Client: I want to learn what makes an antibody Fv, a paired heavy-chain and light-chain variable domain, better against one bacterial protein. The target is listed as Uncultured bacterium extrachromosomal DNA RGI00347, and the sequence may be only one domain of it.
Target sequence: MELSDVKDKQALSEQLERYSIIADQLADNIQDLGKLEIARDQIKDIETAKSMIYRASRTLSMVAEDLKED
Starting design: VH: EVQLQQSGPGLVKPSQTLSLTCAISGDSIESPEVYWNWIRQSPSRGLEWLGRTSYRSSRKNDYAVSVKSRITINPDTSKNQFSLQLNSVTPEDTAVYYCARMGGDDFDDDDDHDRPVWGQGTMVTVSS VL: QAVVTQPASVSGSPGQSITISCTGTSSPVSRVLYASWYQQHPGKAPKLIIYENDKKASGISYRFSGSKSGNTASLTISGLQAEDEANYYCSSDVRKRSFGGGTKVTVL

The two are predicted to dock like this:
Amino acid sequence: MELSDVKDKQALSEQLERYSIIADQLADNIQDLGKLEIARDQIKDIETAKSMIYRASRTLSMVAEDLKED
Amino acid sequence: EVQLQQSGPGLVKPSQTLSLTCAISGDSIESPEVYWNWIRQSPSRGLEWLGRTSYRSSRKNDYAVSVKSRITINPDTSKNQFSLQLNSVTPEDTAVYYCARMGGDDFDDDDDHDRPVWGQGTMVTVSS
Amino acid sequence: QAVVTQPASVSGSPGQSITISCTGTSSPVSRVLYASWYQQHPGKAPKLIIYENDKKASGISYRFSGSKSGNTASLTISGLQAEDEANYYCSSDVRKRSFGGGTKVTVL
Repeated sequence: MELSDVKDKQALSEQLERYSIIADQLADNIQDLGKLEIARDQIKDIETAKSMIYRASRTLSMVAEDLKED
Repeated sequence: EVQLQQSGPGLVKPSQTLSLTCAISGDSIESPEVYWNWIRQSPSRGLEWLGRTSYRSSRKNDYAVSVKSRITINPDTSKNQFSLQLNSVTPEDTAVYYCARMGGDDFDDDDDHDRPVWGQGTMVTVSS
Repeated sequence: QAVVTQPASVSGSPGQSITISCTGTSSPVSRVLYASWYQQHPGKAPKLIIYENDKKASGISYRFSGSKSGNTASLTISGLQAEDEANYYCSSDVRKRSFGGGTKVTVL
């Protein structure tokens, strides 16, 4: 992604939505790692990190929604 | 604790305007982190999102395509309320109407600020 | 039509576990993001069970759990009881228009 390609609110909205999707996928992957038997002693910290990333994903989606024009 | 209290008439004649109000306590209509929604439910359509208003980055309204030509949602900052107006109603608009607060993302884990909160519901019948 | 898809019905016997799926698409406007689940008994308002994909609302039984992977959210009810017989709706929390069509749960 080139910053010069982000020329208006619609383009910014679209890019933030892409990052929201990437963050959501990252949180899914972290959740899956937390299910491994070898991760059992670390599960609380892994779950905390997963939750923070899901929340960041949601915030990016909300900003993307706010940028869209009628 | 956030609570939403609905008010408005339960009977509306066809071709007239349905008008409902949602009073907010425990939060401000101008909260920069939330959306204020109207949702309705009928046996034939299930839960149907109608629209929302917000003050996040700027005051903004969004409406469902199915009702966009007939709906208005207005915030009232002096009363800490928001309203629904639906024009030209028909019997197909008969439903239970809900207001709902959604959003709120402050990363404070000891707080339920970011969970959905719904009003009690208002049954509206459109009939002669 | 609903942006996200739920099965019309799911049934189970008392004591069993059941799972209800809620599936969106990879399209940004149709994606399941930050799922919430609601339980609704006949004649009652929807009651929030799960928010943020997997967080239980206050006062909700330990028998309810939520999860999400990709574009599919799931609600699992373990130890199925007669009182669990209801309609269950999913939604994407802050998305415009995003209630599923609902799933009727029947306890056999």
How does the starting design sit?

Consultant: It is modelled across the target's helices, with residues numbered sequentially along each chain. Much of the predicted contact is charged. Light-chain Arg31 pairs with target Asp24, Glu52 with Arg55, Asp54 with Lys50, Asp93 with Arg58, Lys96 with Glu65, and framework Lys68 with Asp24 and Asp28. Light-chain Tyr34 lies against target Tyr54, Arg55 and Arg58. On the heavy-chain side, Tyr35 meets target Met62, Arg56 pairs with Asp66, and Phe107 covers Arg55. Structures and outcomes alike are computed, not measured: each effect I report rests on how a structure prediction model scores the interface. Whether any of these designs really binds is unknown.

Client: Take the first trial, light-chain Arg95→Lys in CDR-L3. Does it favour binding or disfavour it?

Consultant: Neither, it seems, by prediction; the starting design stays the best design so far. Arg95 only grazes target Glu17, Ser61 and Glu65, and Lys95 only grazes Glu65. The substitution probably matters little because both side chains are positive and neither is firmly engaged.

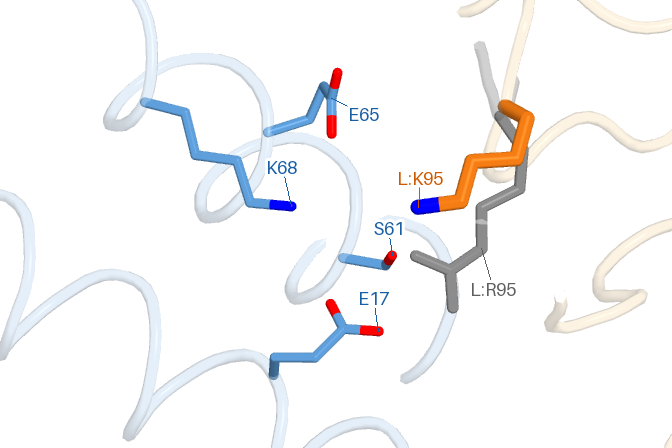
Light-chain Arg95→Lys, old side chain gray and new one orange, with target Glu17, Ser61, Glu65 and Lys68 in blue. These views use one predicted model apiece and draw its polar contacts as dashes; the text counts only contacts that most of the models share.

Client: Next, light-chain Arg97→Ile, also in CDR-L3. How is the favourability of binding affected?

Consultant: It goes up, by prediction, and Ile97 is carried forward. Neither Arg97 nor Ile97 has a steady target contact, so the residue's own contacts don't explain the gain. The modelled pose changes elsewhere: heavy-chain Asp105 now pairs with target Arg58, and light-chain Val94 reaches Arg58 through its backbone and rests on Ser61. Heavy-chain Tyr35 loses Met62, and Gly104 loses its backbone hydrogen bond to Arg58.

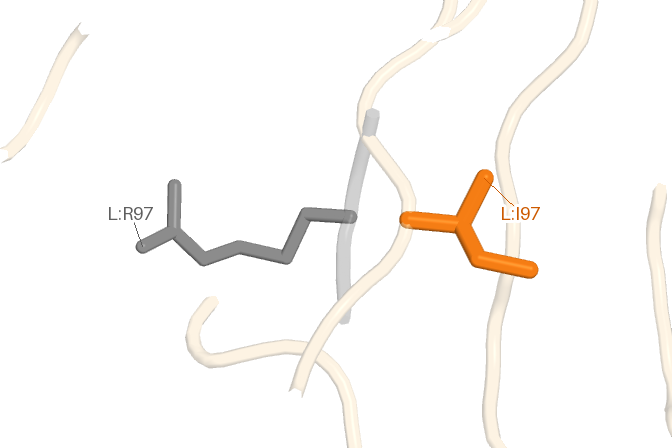
Light-chain Arg97→Ile, with the old binder laid onto the new pose; no target residue is close enough to be drawn.

Client: Now a pair on that design: light-chain Leu33→Phe in CDR-L1 and Asn53→Phe in CDR-L2. What is the expected binding outcome?

Consultant: Probably improved binding, so both substitutions are kept. Leu33 sits against target Asp24, whereas Phe33 covers Arg58 and Ser61. Asn53 just grazes Tyr54, whereas Phe53 stacks up against it. Light-chain Arg31 also gains a hydrogen bond to Ser57, and heavy-chain Asp110 a salt bridge to Arg55, while light-chain Pro28 leaves Glu17. A plausible reason is the larger aromatic surface, but the trial cannot divide credit between the two.

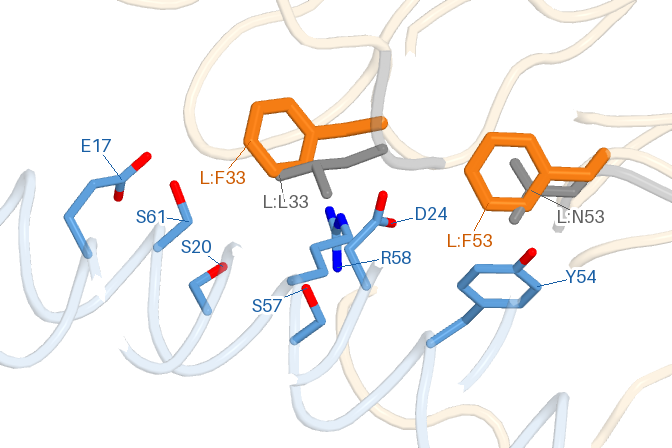
Light-chain Leu33→Phe and Asn53→Phe, with target Glu17, Ser20, Asp24, Tyr54, Ser57, Arg58 and Ser61.

Client: On the best design so far, heavy-chain Asp105→Arg in CDR-H3 goes in with light-chain Arg95→Pro. Does the pair favour binding or disfavour it?

Consultant: It disfavours it, and the predicted loss is large; neither is kept. Asp105 pairs with target Arg58 and touches Met62; Arg105 turns to Asp66 and Thr59. In the current pose Arg95 pairs with Asp66 and lies over Met62 and Glu65, while Pro95 keeps only Glu65. Losing two opposite-charge pairings probably hurts, though the shares are unresolved. New contacts from heavy-chain Tyr35, Arg56 and Gly103 do not make up for it.

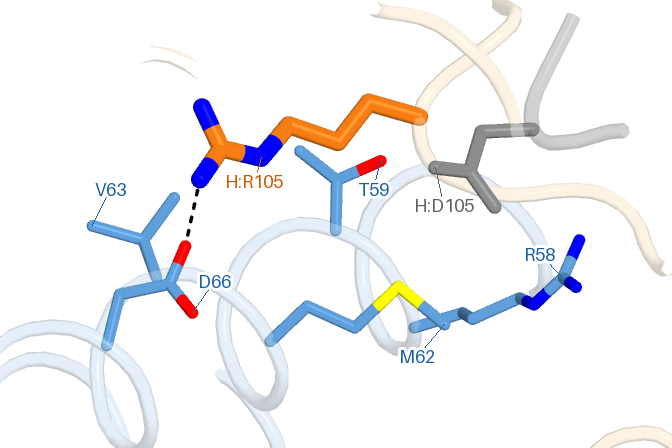
Heavy-chain Asp105→Arg, with target Arg58, Thr59, Met62, Val63 and Asp66.

Client: Light-chain Arg95→Lys comes up again, now on the improved design. How is favourability affected?

Consultant: It is unaffected, as far as the prediction shows, and Arg95 stays. Lys95 keeps the salt bridge to target Asp66, adds one to Glu69, and still lies against Glu65, though it leaves Met62. The retained positive charge is the likely reason for the even result.

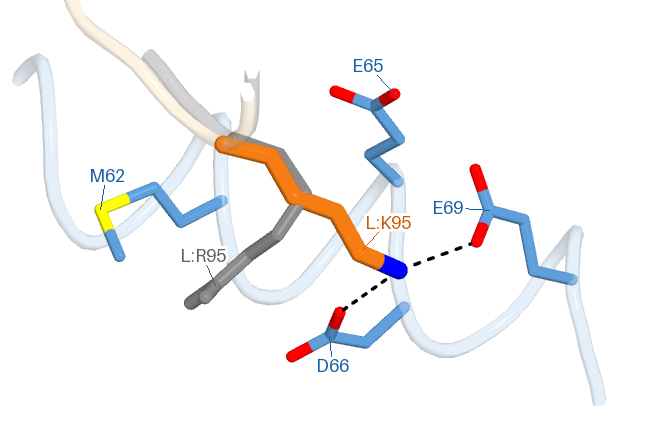
Light-chain Arg95→Lys on the improved design, with target Met62, Glu65, Asp66 and Glu69.

Client: Then light-chain Tyr34→Phe in CDR-L1 together with Arg95→Tyr. What is the expected outcome?

Consultant: Probably diminished binding, so the best design so far stands. Phe34 still covers target Arg55 and Arg58 and adds Tyr54. Tyr95 swaps the salt bridge to Asp66 for hydrogen bonds to Asp66 and Glu69. The missing positive charge beside those acids may be the cause, but Phe34 cannot be cleared, since the two arrive together.

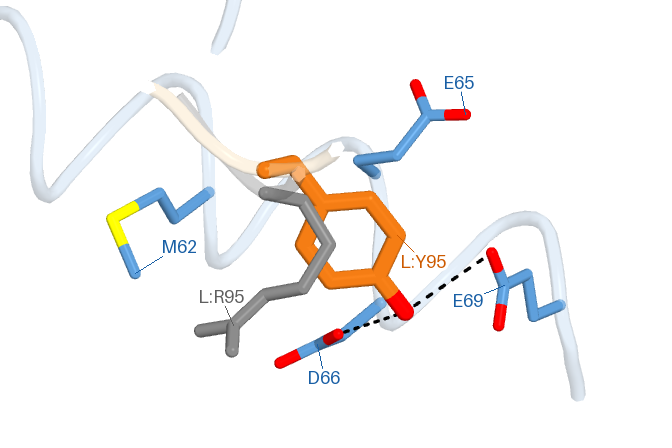
Light-chain Arg95→Tyr, with target Met62, Glu65, Asp66 and Glu69.

Client: Does heavy-chain Phe107→Leu, in CDR-H3, favour binding or disfavour it?

Consultant: Neither, it seems, in the model, and Phe107 is retained. Phe107 lies against target Arg55; Leu107 gives up that packing but forms a backbone hydrogen bond to the same residue. An aromatic ring is apparently not essential here.

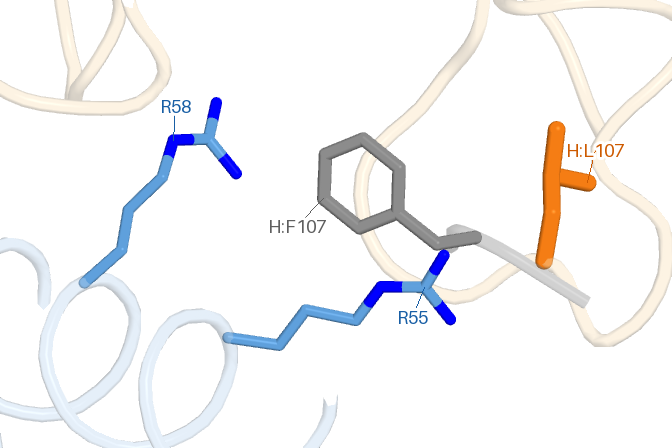
Heavy-chain Phe107→Leu, with target Arg55 and Arg58.

Client: Next, light-chain Phe33→Thr with Asp54→Gln in CDR-L2. How is favourability affected?

Consultant: It goes down sharply, by prediction, and both are dropped. Thr33 keeps target Arg58 but loses Ser61. Asp54 gives up its salt bridge to Lys50, and Gln54 hydrogen-bonds to Gln31 instead. Light-chain Arg31 also loses its hydrogen bonds to Ser20 and Ser57. Less nonpolar surface and a lost charge pair both fit the result, and the trial cannot separate them.

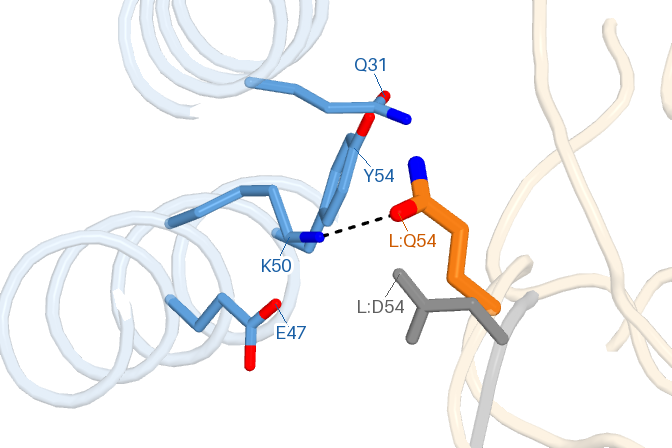
Light-chain Asp54→Gln, with target Gln31, Glu47, Lys50 and Tyr54.

Client: Light-chain Arg31→Lys and Lys55→Ser, in CDR-L1 and CDR-L2, are tried on the best design so far. What is the expected outcome?

Consultant: Probably much diminished binding; neither is adopted. Arg31 pairs with target Glu17, hydrogen-bonds to Ser20 and Ser57, and covers Ile21. Lys31 keeps only a contact with Asp24. Lys55 merely sits near Arg55, a like charge, and Ser55 touches nothing steadily. The loss therefore more likely comes from position 31, where positive charge alone seems not to be enough.

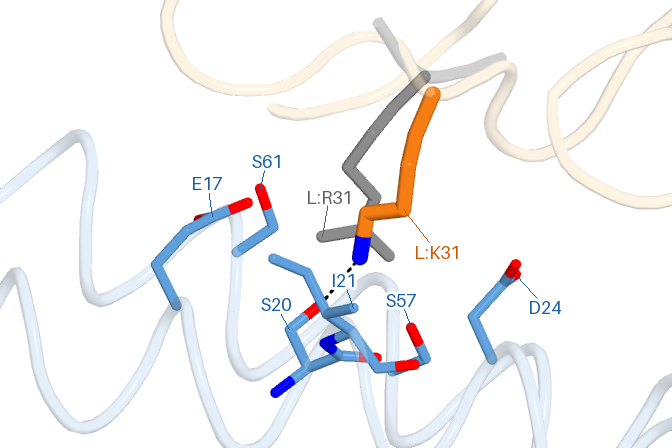
Light-chain Arg31→Lys, with target Glu17, Ser20, Ile21, Asp24, Ser57 and Ser61.

Client: Does heavy-chain Lys60→Leu, in CDR-H2, with light-chain Glu52→Gln favour binding or disfavour it?

Consultant: Neither, it seems, by prediction, and the best design so far is unchanged. Lys60 only brushes target Asp70, and Leu60 has no steady contact. Glu52 pairs with Arg55; neutral Gln52 does not, and heavy-chain Asp110 loses its own salt bridge to Arg55 too. The contacts lost don't explain the even result, though opposing effects could be hidden in the pair.

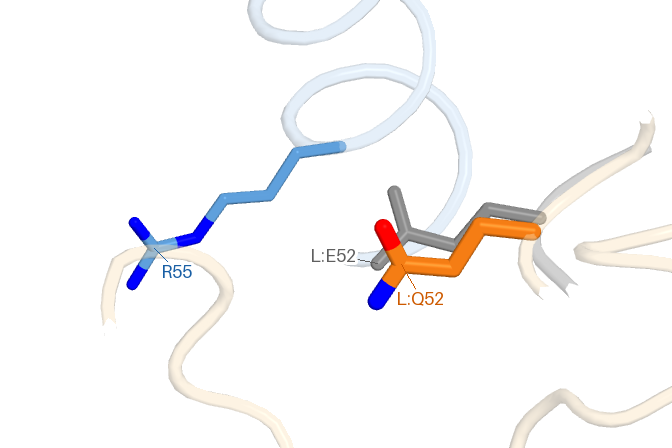
Light-chain Glu52→Gln, with target Arg55.

Client: How does heavy-chain Arg59→Met, in CDR-H2, affect favourability?

Consultant: It is unaffected, by prediction, and Arg59 stays. Arg59 only skims target Met62, and Met59 has no steady contact. Yet salt bridges from heavy-chain Asp105 to Arg58 and light-chain Lys96 to Glu65 also disappear, so the contacts would suggest a loss that the prediction doesn't show.

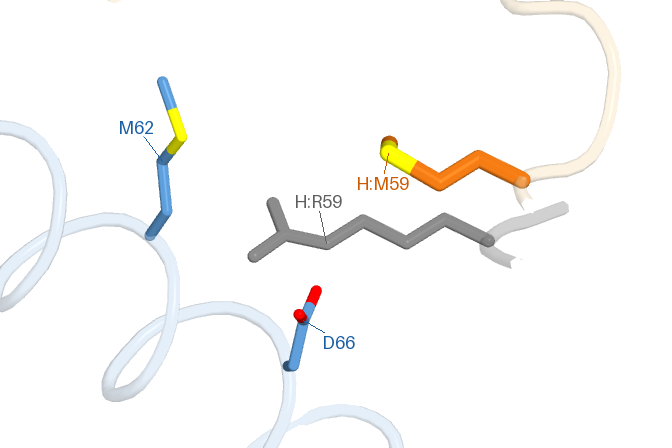
Heavy-chain Arg59→Met, with target Met62 and Asp66.

Client: Light-chain Arg31→Ser comes with Phe53→Trp. What is the expected outcome?

Consultant: Probably much diminished binding, so both are set aside. Ser31 just grazes target Glu17, and the rest of Arg31's network is gone. Trp53 still covers Tyr54, as Phe53 does. The short, uncharged Ser31 is the likelier culprit, but Trp53 isn't tested alone.

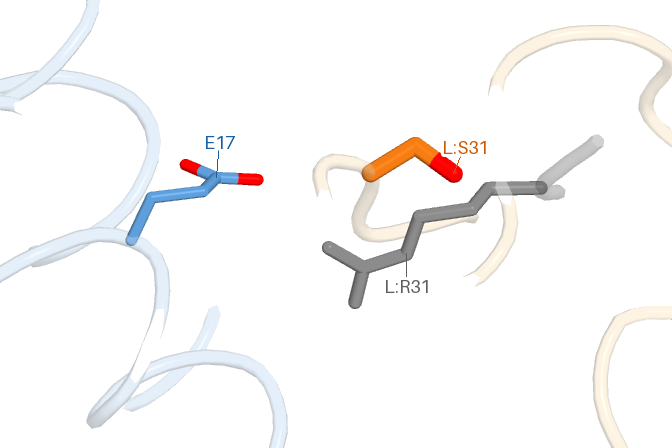
Light-chain Arg31→Ser, with the old binder laid onto the new pose, and target Glu17.

Client: Now light-chain Tyr34→Leu with Arg95→Lys. Does the pair favour binding or disfavour it?

Consultant: It favours it, by prediction, and both become part of the best design so far. Leu34 rests on target Tyr54 and Arg58, where Tyr34 covers Arg55 and Arg58. Lys95 keeps the salt bridge to Asp66 and lies along Glu65 and Glu69, and light-chain Val94 gains contact with Arg58. Because Arg95→Lys alone is neutral on the previous design, the gain probably depends on Leu34, perhaps in combination with Lys95.

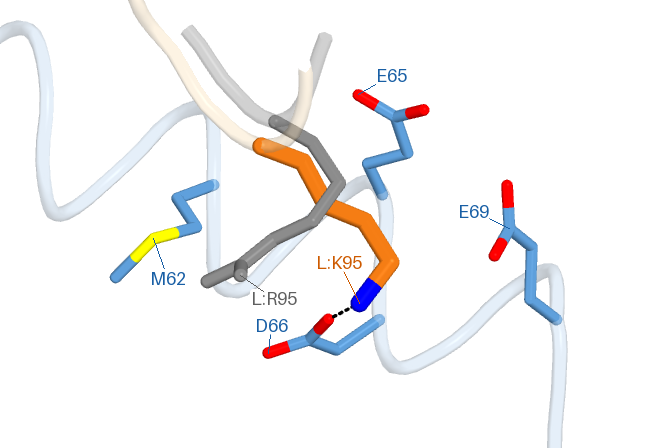
Light-chain Arg95→Lys in the pair with Tyr34→Leu, with target Met62, Glu65, Asp66 and Glu69.

Client: On that design, heavy-chain Asp110→Asn in CDR-H3 and light-chain Val29→Leu in CDR-L1. How is favourability affected?

Consultant: It is unaffected, by prediction, and neither is taken up. Asp110 pairs with target Arg55, while uncharged Asn110 only grazes it. Val29 skims Ile21, and Leu29 settles against Glu17. The Asp110 salt bridge may be dispensable, unless Leu29 is compensating.

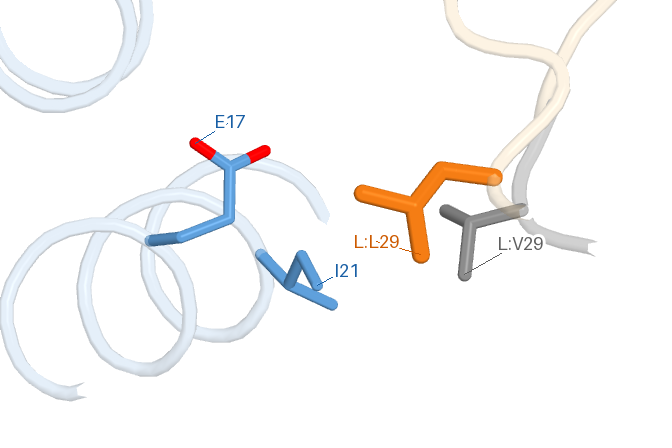
Light-chain Val29→Leu, with target Glu17 and Ile21.

Client: What is the expected outcome of heavy-chain Asp110→Thr with light-chain Val94→Thr in CDR-L3?

Consultant: Probably unchanged binding, and the design stays as it is. Thr110 has no steady contact, so the salt bridge to target Arg55 is lost again. Thr94 keeps the backbone hydrogen bond to Arg58 but not Val94's packing on Arg58, Ser61 and Met62. That retained backbone bond may help explain the tolerance.

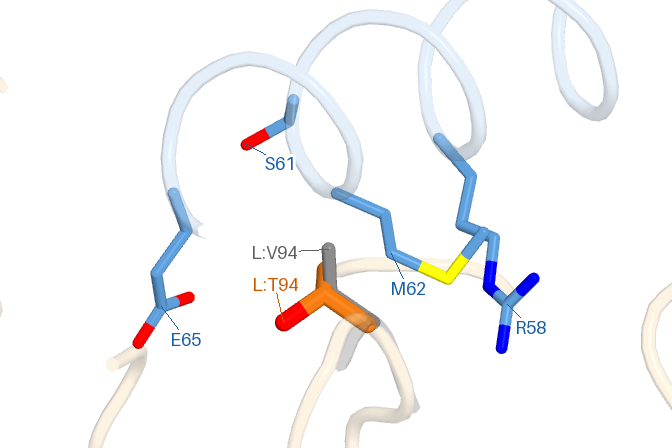
Light-chain Val94→Thr, with target Arg58, Ser61, Met62 and Glu65.

Client: Does heavy-chain Phe107→Glu with light-chain Asp54→His favour binding or disfavour it?

Consultant: It disfavours it, by prediction, and both are rejected. Glu107 only grazes target Met52 and Arg55, where Phe107 lies firmly against Arg55. His54 skims Lys50 and Ser51, without Asp54's salt bridge to Lys50. Losing the negative charge facing Lys50 may contribute, but Glu107 may as well.

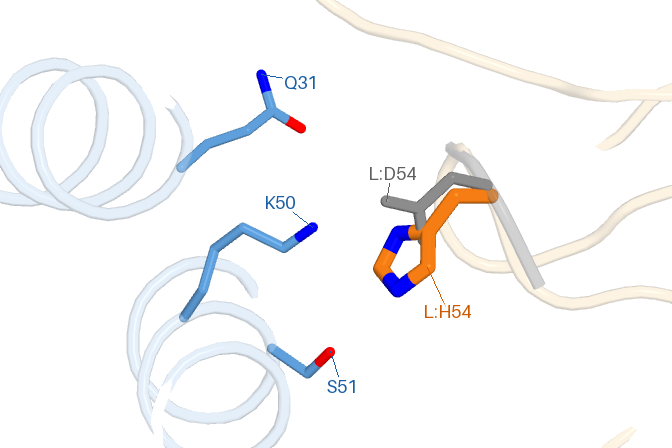
Light-chain Asp54→His, with target Gln31, Lys50 and Ser51.

Client: And light-chain Arg31→Ile with Phe53→Ala: how is favourability affected?

Consultant: It goes down, by prediction, so neither is kept. Ile31 lies against target Ile21 and Asp24 but cannot replace Arg31's salt bridge or hydrogen bonds. Ala53 has no steady contact, so Phe53's packing on Tyr54 is lost. Both losses plausibly count, and the trial doesn't rank them.

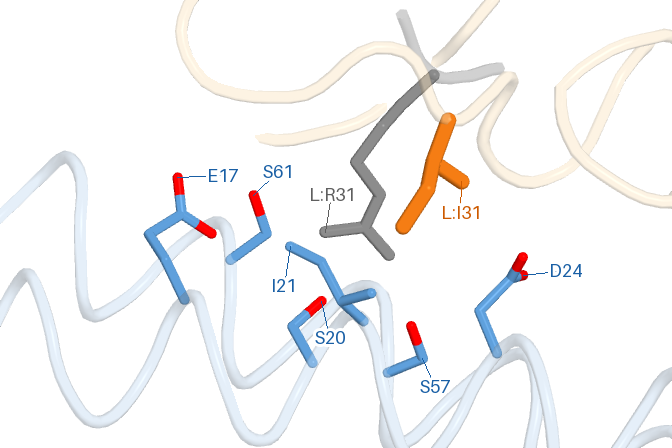
Light-chain Arg31→Ile, with target Glu17, Ser20, Ile21, Asp24, Ser57 and Ser61.

Client: Which design is best overall, and what does this target want from a binder?

Consultant: The best is the one carrying light-chain Phe33, Leu34, Phe53, Lys95 and Ile97, and it is predicted to be far better than the start.
Best design: VH: EVQLQQSGPGLVKPSQTLSLTCAISGDSIESPEVYWNWIRQSPSRGLEWLGRTSYRSSRKNDYAVSVKSRITINPDTSKNQFSLQLNSVTPEDTAVYYCARMGGDDFDDDDDHDRPVWGQGTMVTVSS VL: QAVVTQPASVSGSPGQSITISCTGTSSPVSRVFLASWYQQHPGKAPKLIIYEFDKKASGISYRFSGSKSGNTASLTISGLQAEDEANYYCSSDVKKISFGGGTKVTVL

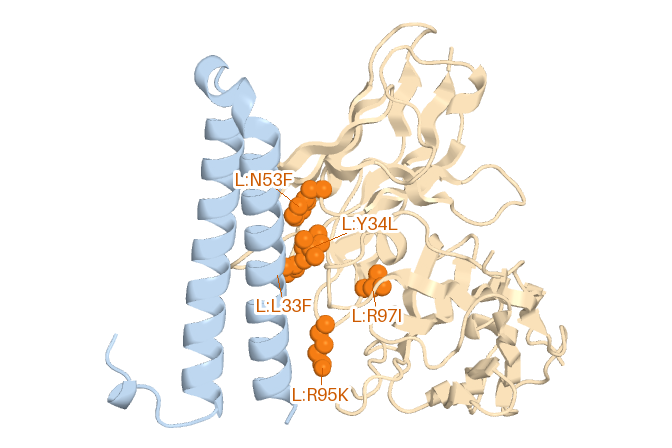
The whole complex, target pale blue and binder pale orange, with the side chains that differ from the start as orange spheres.

Consultant: The predictions favour matching a helical surface of mixed charge, with greasy contacts in between. Light-chain position 31 is the clearest: Arg reaches target Glu17, Ser20, Ile21 and Ser57, and Lys, Ser and Ile all appear in weaker designs, though always beside a second substitution. Position 95 wants a positive side chain near Asp66 and Glu69; Arg and Lys are interchangeable alone, while Tyr and Pro occur only in losing pairs.

Nonpolar side chains suit light-chain positions 33, 34 and 53, around target Tyr54, Arg58 and Ser61. Phe33 and Phe53 arrive together, so their shares are unknown, and Leu34 is favoured alongside Lys95. An acid is the safer choice at light-chain 54, facing Lys50, and at heavy-chain 105, facing Arg58, though each is tested only in pairs.

Not every salt bridge seems to matter: the predictions tolerate losing those of light-chain Glu52 and heavy-chain Asp110 to Arg55. Heavy-chain 107 accepts Leu, but Glu there is suspect. Light-chain Ile97 helps without touching the target, a reminder that contacts don't explain everything. What to avoid, then, is placing positive charge against Arg58, removing it beside Asp66, or trimming Arg31.